Tuning a minibinder against a bacterial HIT domain-containing protein

The target is a bacterial HIT domain-containing protein, modelled with this sequence: MDCIFCKIIANEIPSTKVFDSERLIVIEDISAQAPTHLLVIPKKHYDSILDCDDDLFMTEAIAAARELSKKYKVDEKGFRLVINTNEEGGQTVFHLHMHIIGGRQLTGQMG

The starting design is a 68-residue minibinder: GLRREVERILKTLSGSERRLVRRALELVAKALGEEKAYSGIIDLYKQLDRSIMMKYVEILVEEYAKQQ

Every structure and outcome described here is computed rather than measured.

The first variant, Leu60Phe in the binder's fourth helix, is predicted to bind more weakly than the starting design. Leu60 rests against the target's Ile13, whereas the phenylalanine version cannot be placed reliably on the target. A rigid ring may fit poorly here. The starting design remains the parent sequence, the best so far and the base for further mutations.

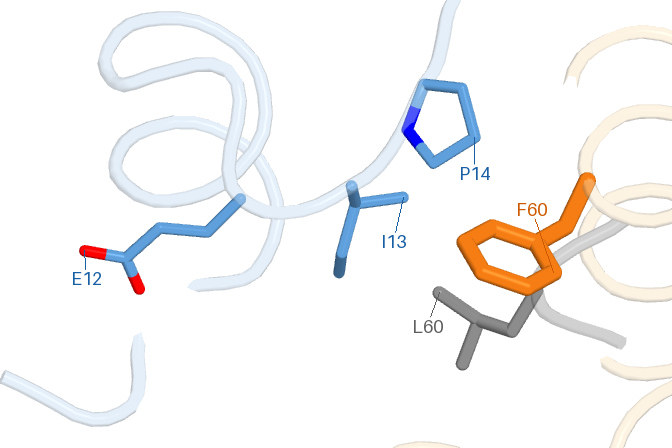
Leu60Phe near target Glu12, Ile13 and Pro14, with the old side chain in gray, the new one in orange and target residues in blue. Throughout, dashed lines are the polar contacts of just the one model drawn; the text follows the consensus of the predictions, so the two can differ.

Gly40Gln+Tyr64Lys, which alters the third and fourth helices, scores below the parent sequence. Gly40 only grazes target Lys7, while Tyr64 hydrogen-bonds to the backbone of target Glu12 and leans on Pro14. The variant has no dependable binding position. Losing the tyrosine is a plausible cause, but the two mutations cannot be judged separately.

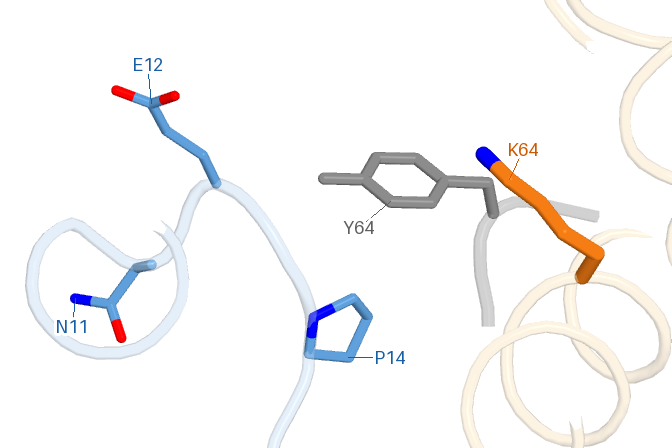
Tyr64Lys beside target Asn11, Glu12 and Pro14.

Ile59Ala, in the fourth helix, is predicted to bind much more tightly. Isoleucine presses against target Pro14 and Ile30, which alanine hardly reaches, and the binder's Leu60 now gains contact with Pro14. The larger side chain may have been keeping the helix from settling onto the target. This variant becomes the parent sequence.

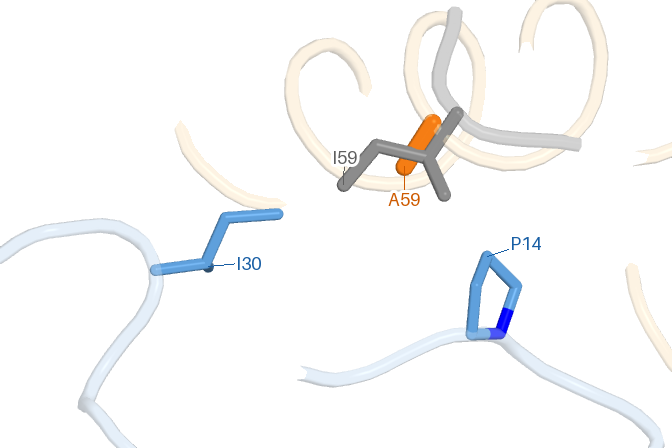
Ile59Ala with target Pro14 and Ile30.

With Ala59Val, the design is expected to be a weaker binder. Valine makes fuller contact with target Pro14 than alanine does, and the binder's Tyr64 also picks up that proline. Added contact need not mean a better fit, and even this modest branched side chain seems to crowd the site.

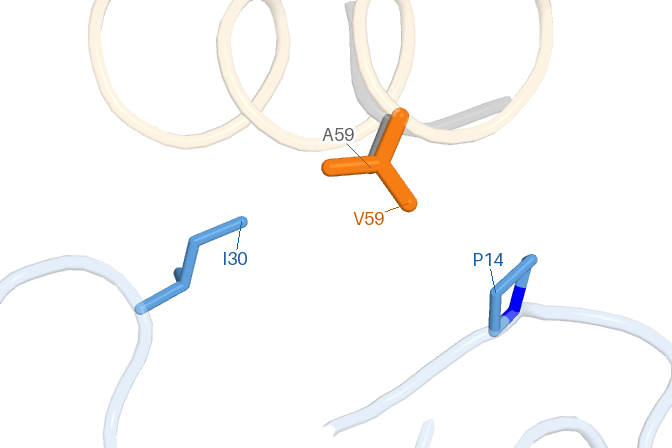
Ala59Val with target Pro14 and Ile30.

Glu63Lys, one turn along the same helix, scores far below the parent sequence. Both side chains lie against target Pro14, and lysine adds a hydrogen bond to the backbone of target Asn11. The contacts do not explain the drop, though the reversal of charge may matter.

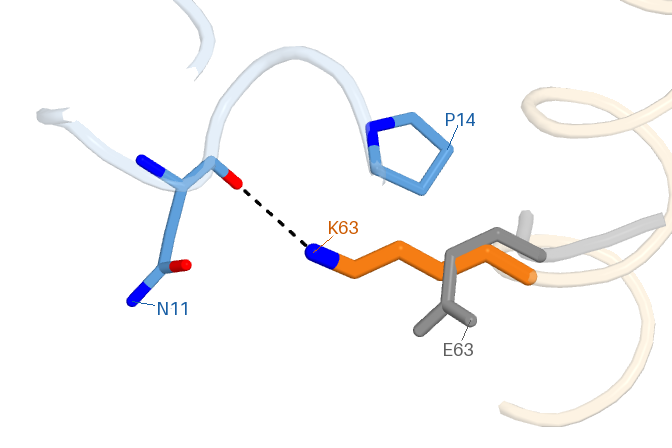
Glu63Lys next to target Asn11 and Pro14.

Ala59Trp is predicted to bind much more weakly. Where alanine just brushes target Pro14 and Ile30, tryptophan brings a large double ring, and no convincing complex emerges. This fits the idea that position 59 has little room.

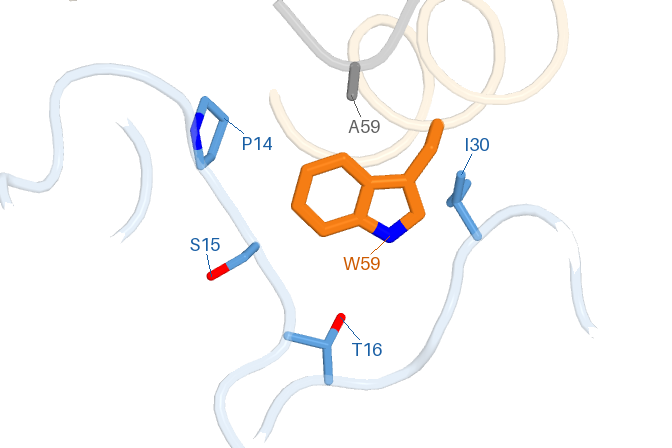
Ala59Trp among target Pro14, Ser15, Thr16 and Ile30.

In the third helix, Leu44Phe is expected to make a much weaker binder. Phenylalanine touches target Ile4 and Ile13 just as leucine does, but the binder's Gln47 loses its hydrogen bond to the Ile4 backbone. The extra bulk may push that neighbor out of reach.

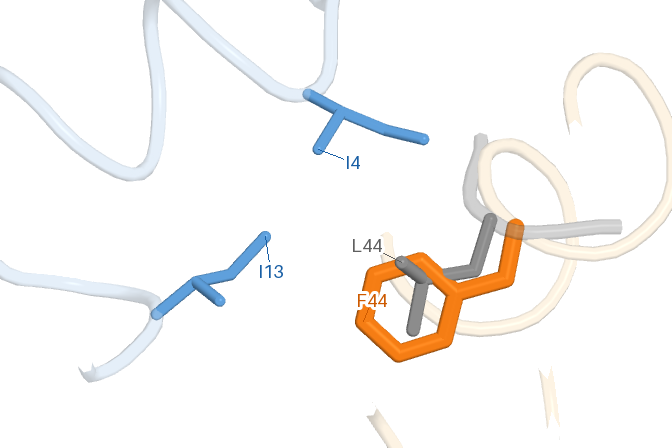
Leu44Phe with target Ile4 and Ile13.

The fourth-helix pair Lys55Leu+Tyr64Asn scores far below the parent sequence. Before the change, Lys55 lies along target Ile30 and Tyr64 bonds to the backbone of target Glu12. Afterward, the binder's placement is uncertain. Asparagine may be too short to replace the tyrosine, although either mutation could be responsible.

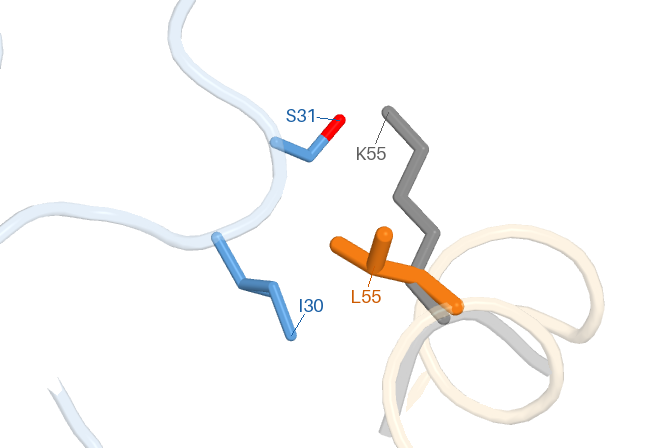
Lys55Leu near target Ile30 and Ser31, with the variant superimposed on the earlier design's pose.

Leu60Tyr+Tyr64Trp is predicted to bind far more weakly. It replaces both the leucine covering target Ile13 and Pro14 and the tyrosine bonded to target Glu12, and it yields no trustworthy arrangement. Both new side chains are larger, so crowding is possible, but it cannot be assigned to either one.

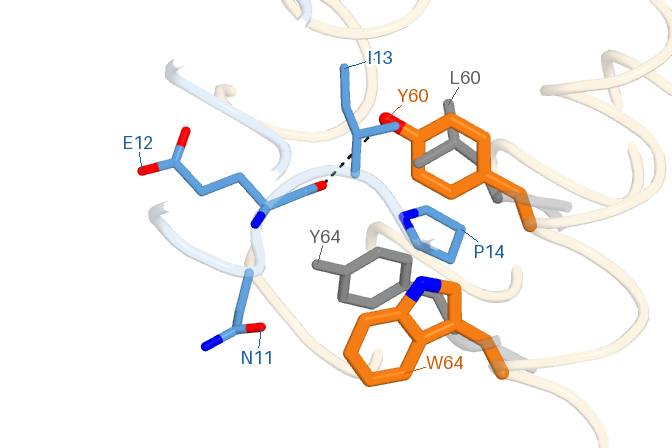
Leu60Tyr+Tyr64Trp along target Asn11, Glu12, Ile13 and Pro14.

Gly40Asn, in the third helix, is expected to be a stronger binder. Glycine has no side chain to offer target Lys7, while asparagine both touches it and hydrogen-bonds to it. Nearby, binder Ser39 gains a hydrogen bond to the same lysine, and binder Asp43 reaches target Met1 and bonds to the Asp2 backbone. This wider polar network probably accounts for the gain, and Asn40 joins Ala59 in the parent sequence.

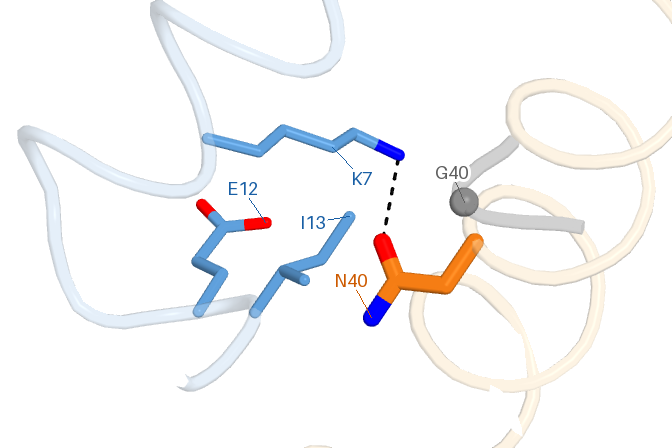
Gly40Asn with target Lys7, Glu12 and Ile13.

Leu60Met scores about level with the parent sequence. Methionine keeps leucine's contact with target Pro14 but gives up Ile13. Meanwhile, binder Asn40 trades its packing against target Lys7 for contact with Ile13 and a hydrogen bond to the Glu12 backbone. The gains and losses appear to cancel, and Leu60 stays.

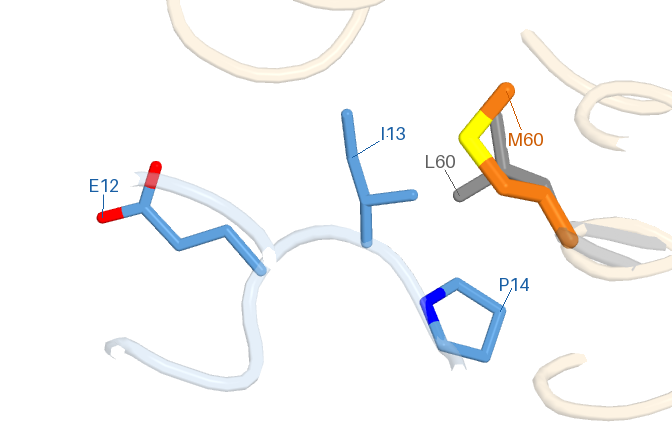
Leu60Met near target Glu12, Ile13 and Pro14.

The fourth-helix mutation Tyr56Leu is predicted to bind much more weakly. Tyrosine spans target Ile8, Ile13 and Ile30, while leucine reaches only Ile30. Elsewhere in the binder, Leu44 shifts from target Ile13 to Ile4, Leu48 loses Ile4, and Ser39 loses its bond to Lys7. The broad ring seems to seat the binder across this hydrophobic patch.

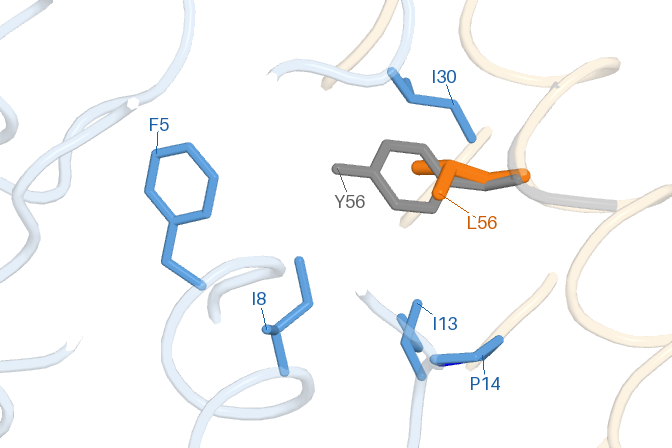
Tyr56Leu among target Phe5, Ile8, Ile13, Pro14 and Ile30.

Gln47Val, at the end of the third helix, scores below the parent sequence. Glutamine touches target Met1 and Ile4 and hydrogen-bonds to the backbone of Asp2 and Ile4. Valine, with no polar side-chain atoms, keeps only the packing against Ile4. Binder Asp43 and Lys46 also lose target Met1, and Asp43 loses its bond to Asp2, suggesting that the glutamine helps hold the target's N-terminal stretch.

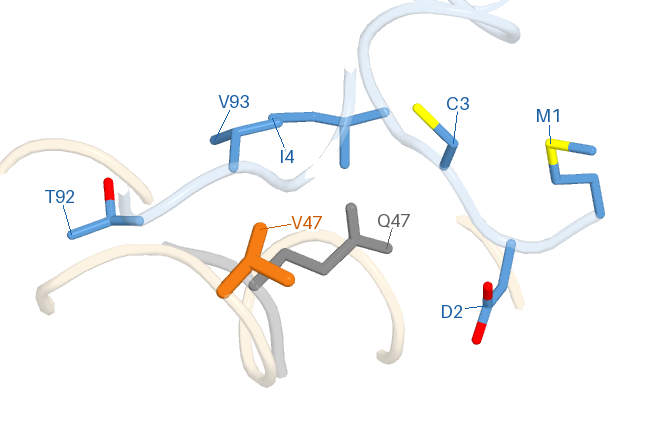
Gln47Val with target Met1, Asp2, Cys3, Ile4, Thr92 and Val93.

Tyr64Ser is expected to be a much weaker binder. The tyrosine's hydrogen bond to the target's Glu12 backbone disappears, serine finds no lasting contact, and binder Asn40 no longer rests against target Lys7. Serine and tyrosine both carry a hydroxyl, so the ring's reach is probably what matters.

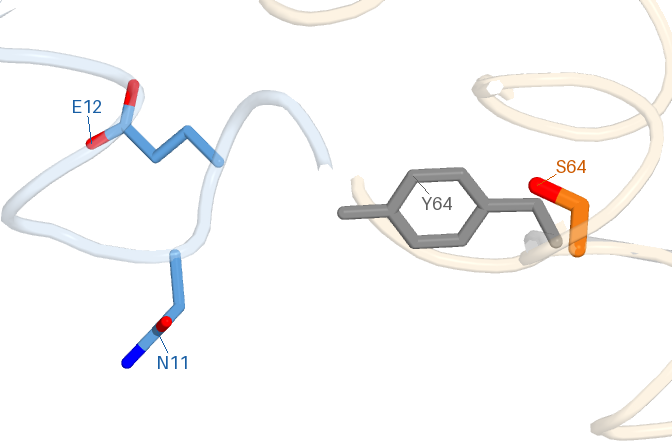
Tyr64Ser beside target Asn11 and Glu12.

Tyr56Ser scores far below the parent sequence. With a small polar group in place of the ring that covers target Ile8, Ile13 and Ile30, the binder has no well-defined position. As with leucine, the likely problem is too little nonpolar surface to bridge the patch.

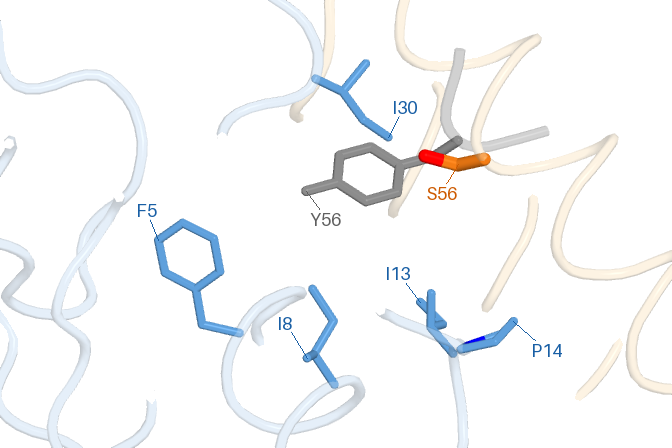
Tyr56Ser among target Phe5, Ile8, Ile13, Pro14 and Ile30.

Early in the fourth helix, Ile52Thr gives a variant predicted to bind more tightly. Isoleucine merely touches target Ser31, while threonine keeps that contact and adds a hydrogen bond. A hydroxyl seems a better partner for this polar loop residue, and Thr52 is carried into the parent sequence.

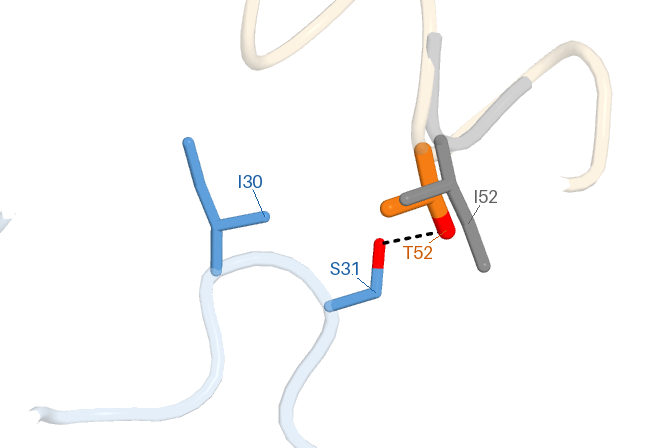
Ile52Thr with target Ile30 and Ser31.

Ala59Met is expected to be a weaker binder. Methionine reaches target Pro14, Ser15 and Ile30, much more than alanine's glancing touch, but binder Leu60 loses target Ile13. Even a flexible side chain here appears to lift its neighbor away.

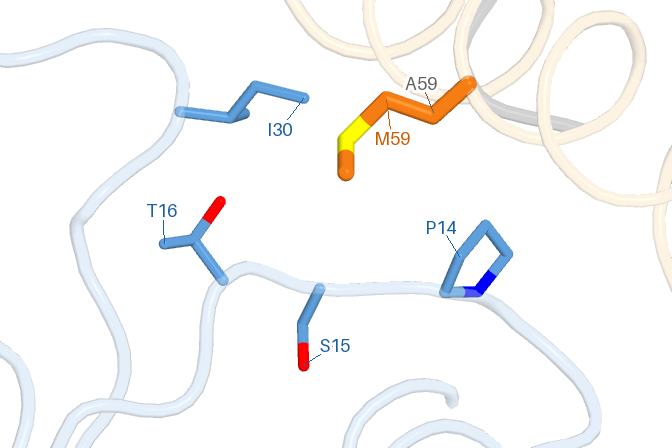
Ala59Met among target Pro14, Ser15, Thr16 and Ile30.

Asn40Ala+Asp43Thr, both in the third helix, scores above the parent sequence. It gives up Asn40's hydrogen bond and Asp43's salt bridge to target Lys7, along with the aspartate's contacts with target Met1 and Asp2. Instead, Ala40 meets target Ile13, and Thr43 nestles against target Cys3, Ile4 and Lys7. Binder Leu44 and Tyr56 gain packing against Ile4, while Gln47 loses it. Closer nonpolar contact may outweigh the lost polar bonds, though neither mutation can take the credit alone. Both are kept.

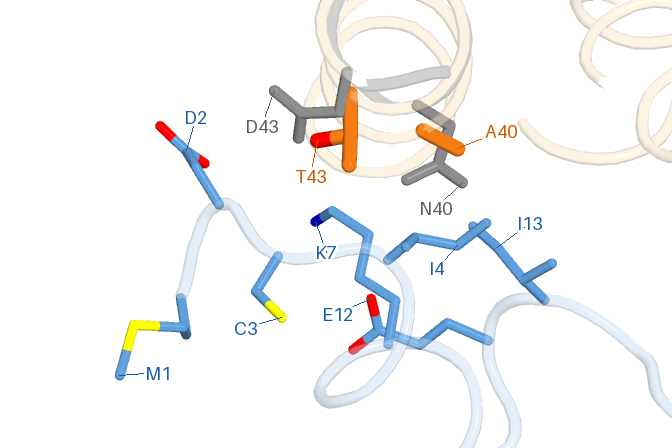
Asn40Ala+Asp43Thr with target Met1, Asp2, Cys3, Ile4, Lys7, Glu12 and Ile13.

That variant is the best overall. It differs from the start by Gly40Ala+Asp43Thr+Ile52Thr+Ile59Ala and is predicted to bind much more tightly, with a confidently modelled interface.

Its sequence is: GLRREVERILKTLSGSERRLVRRALELVAKALGEEKAYSAIITLYKQLDRSTMMKYVEALVEEYAKQQ

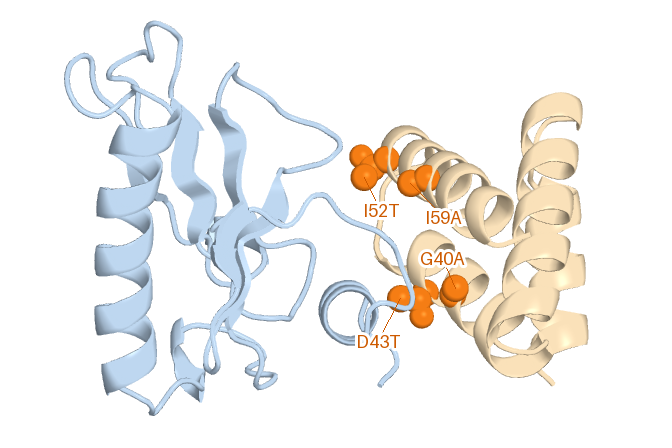
The whole final complex, with the target in pale blue, the binder in pale orange and the side chains that differ from the start as orange spheres.

Against this target, the predictions favor a binder that lies snugly over the hydrophobic surface of Ile4, Ile8, Ile13, Pro14 and Ile30. On the binder, that calls for a broad aromatic ring at Tyr56, leucines at 44 and 60 (methionine is tolerated at 60), and a small alanine at 59. Alanine at 40 paired with threonine at 43 is preferred to the more polar asparagine and aspartate.

Around that core, they favor hydrogen-bonding side chains of suitable length: binder Gln47 for the backbone of target Asp2 and Ile4, Thr52 for target Ser31, and Tyr64 for the backbone of target Asn11 and Glu12. The binder changes to avoid are side chains larger than alanine at 59, phenylalanine at 44 or 60, lysine in place of Glu63, and shorter replacements for Gln47, Tyr56 or Tyr64.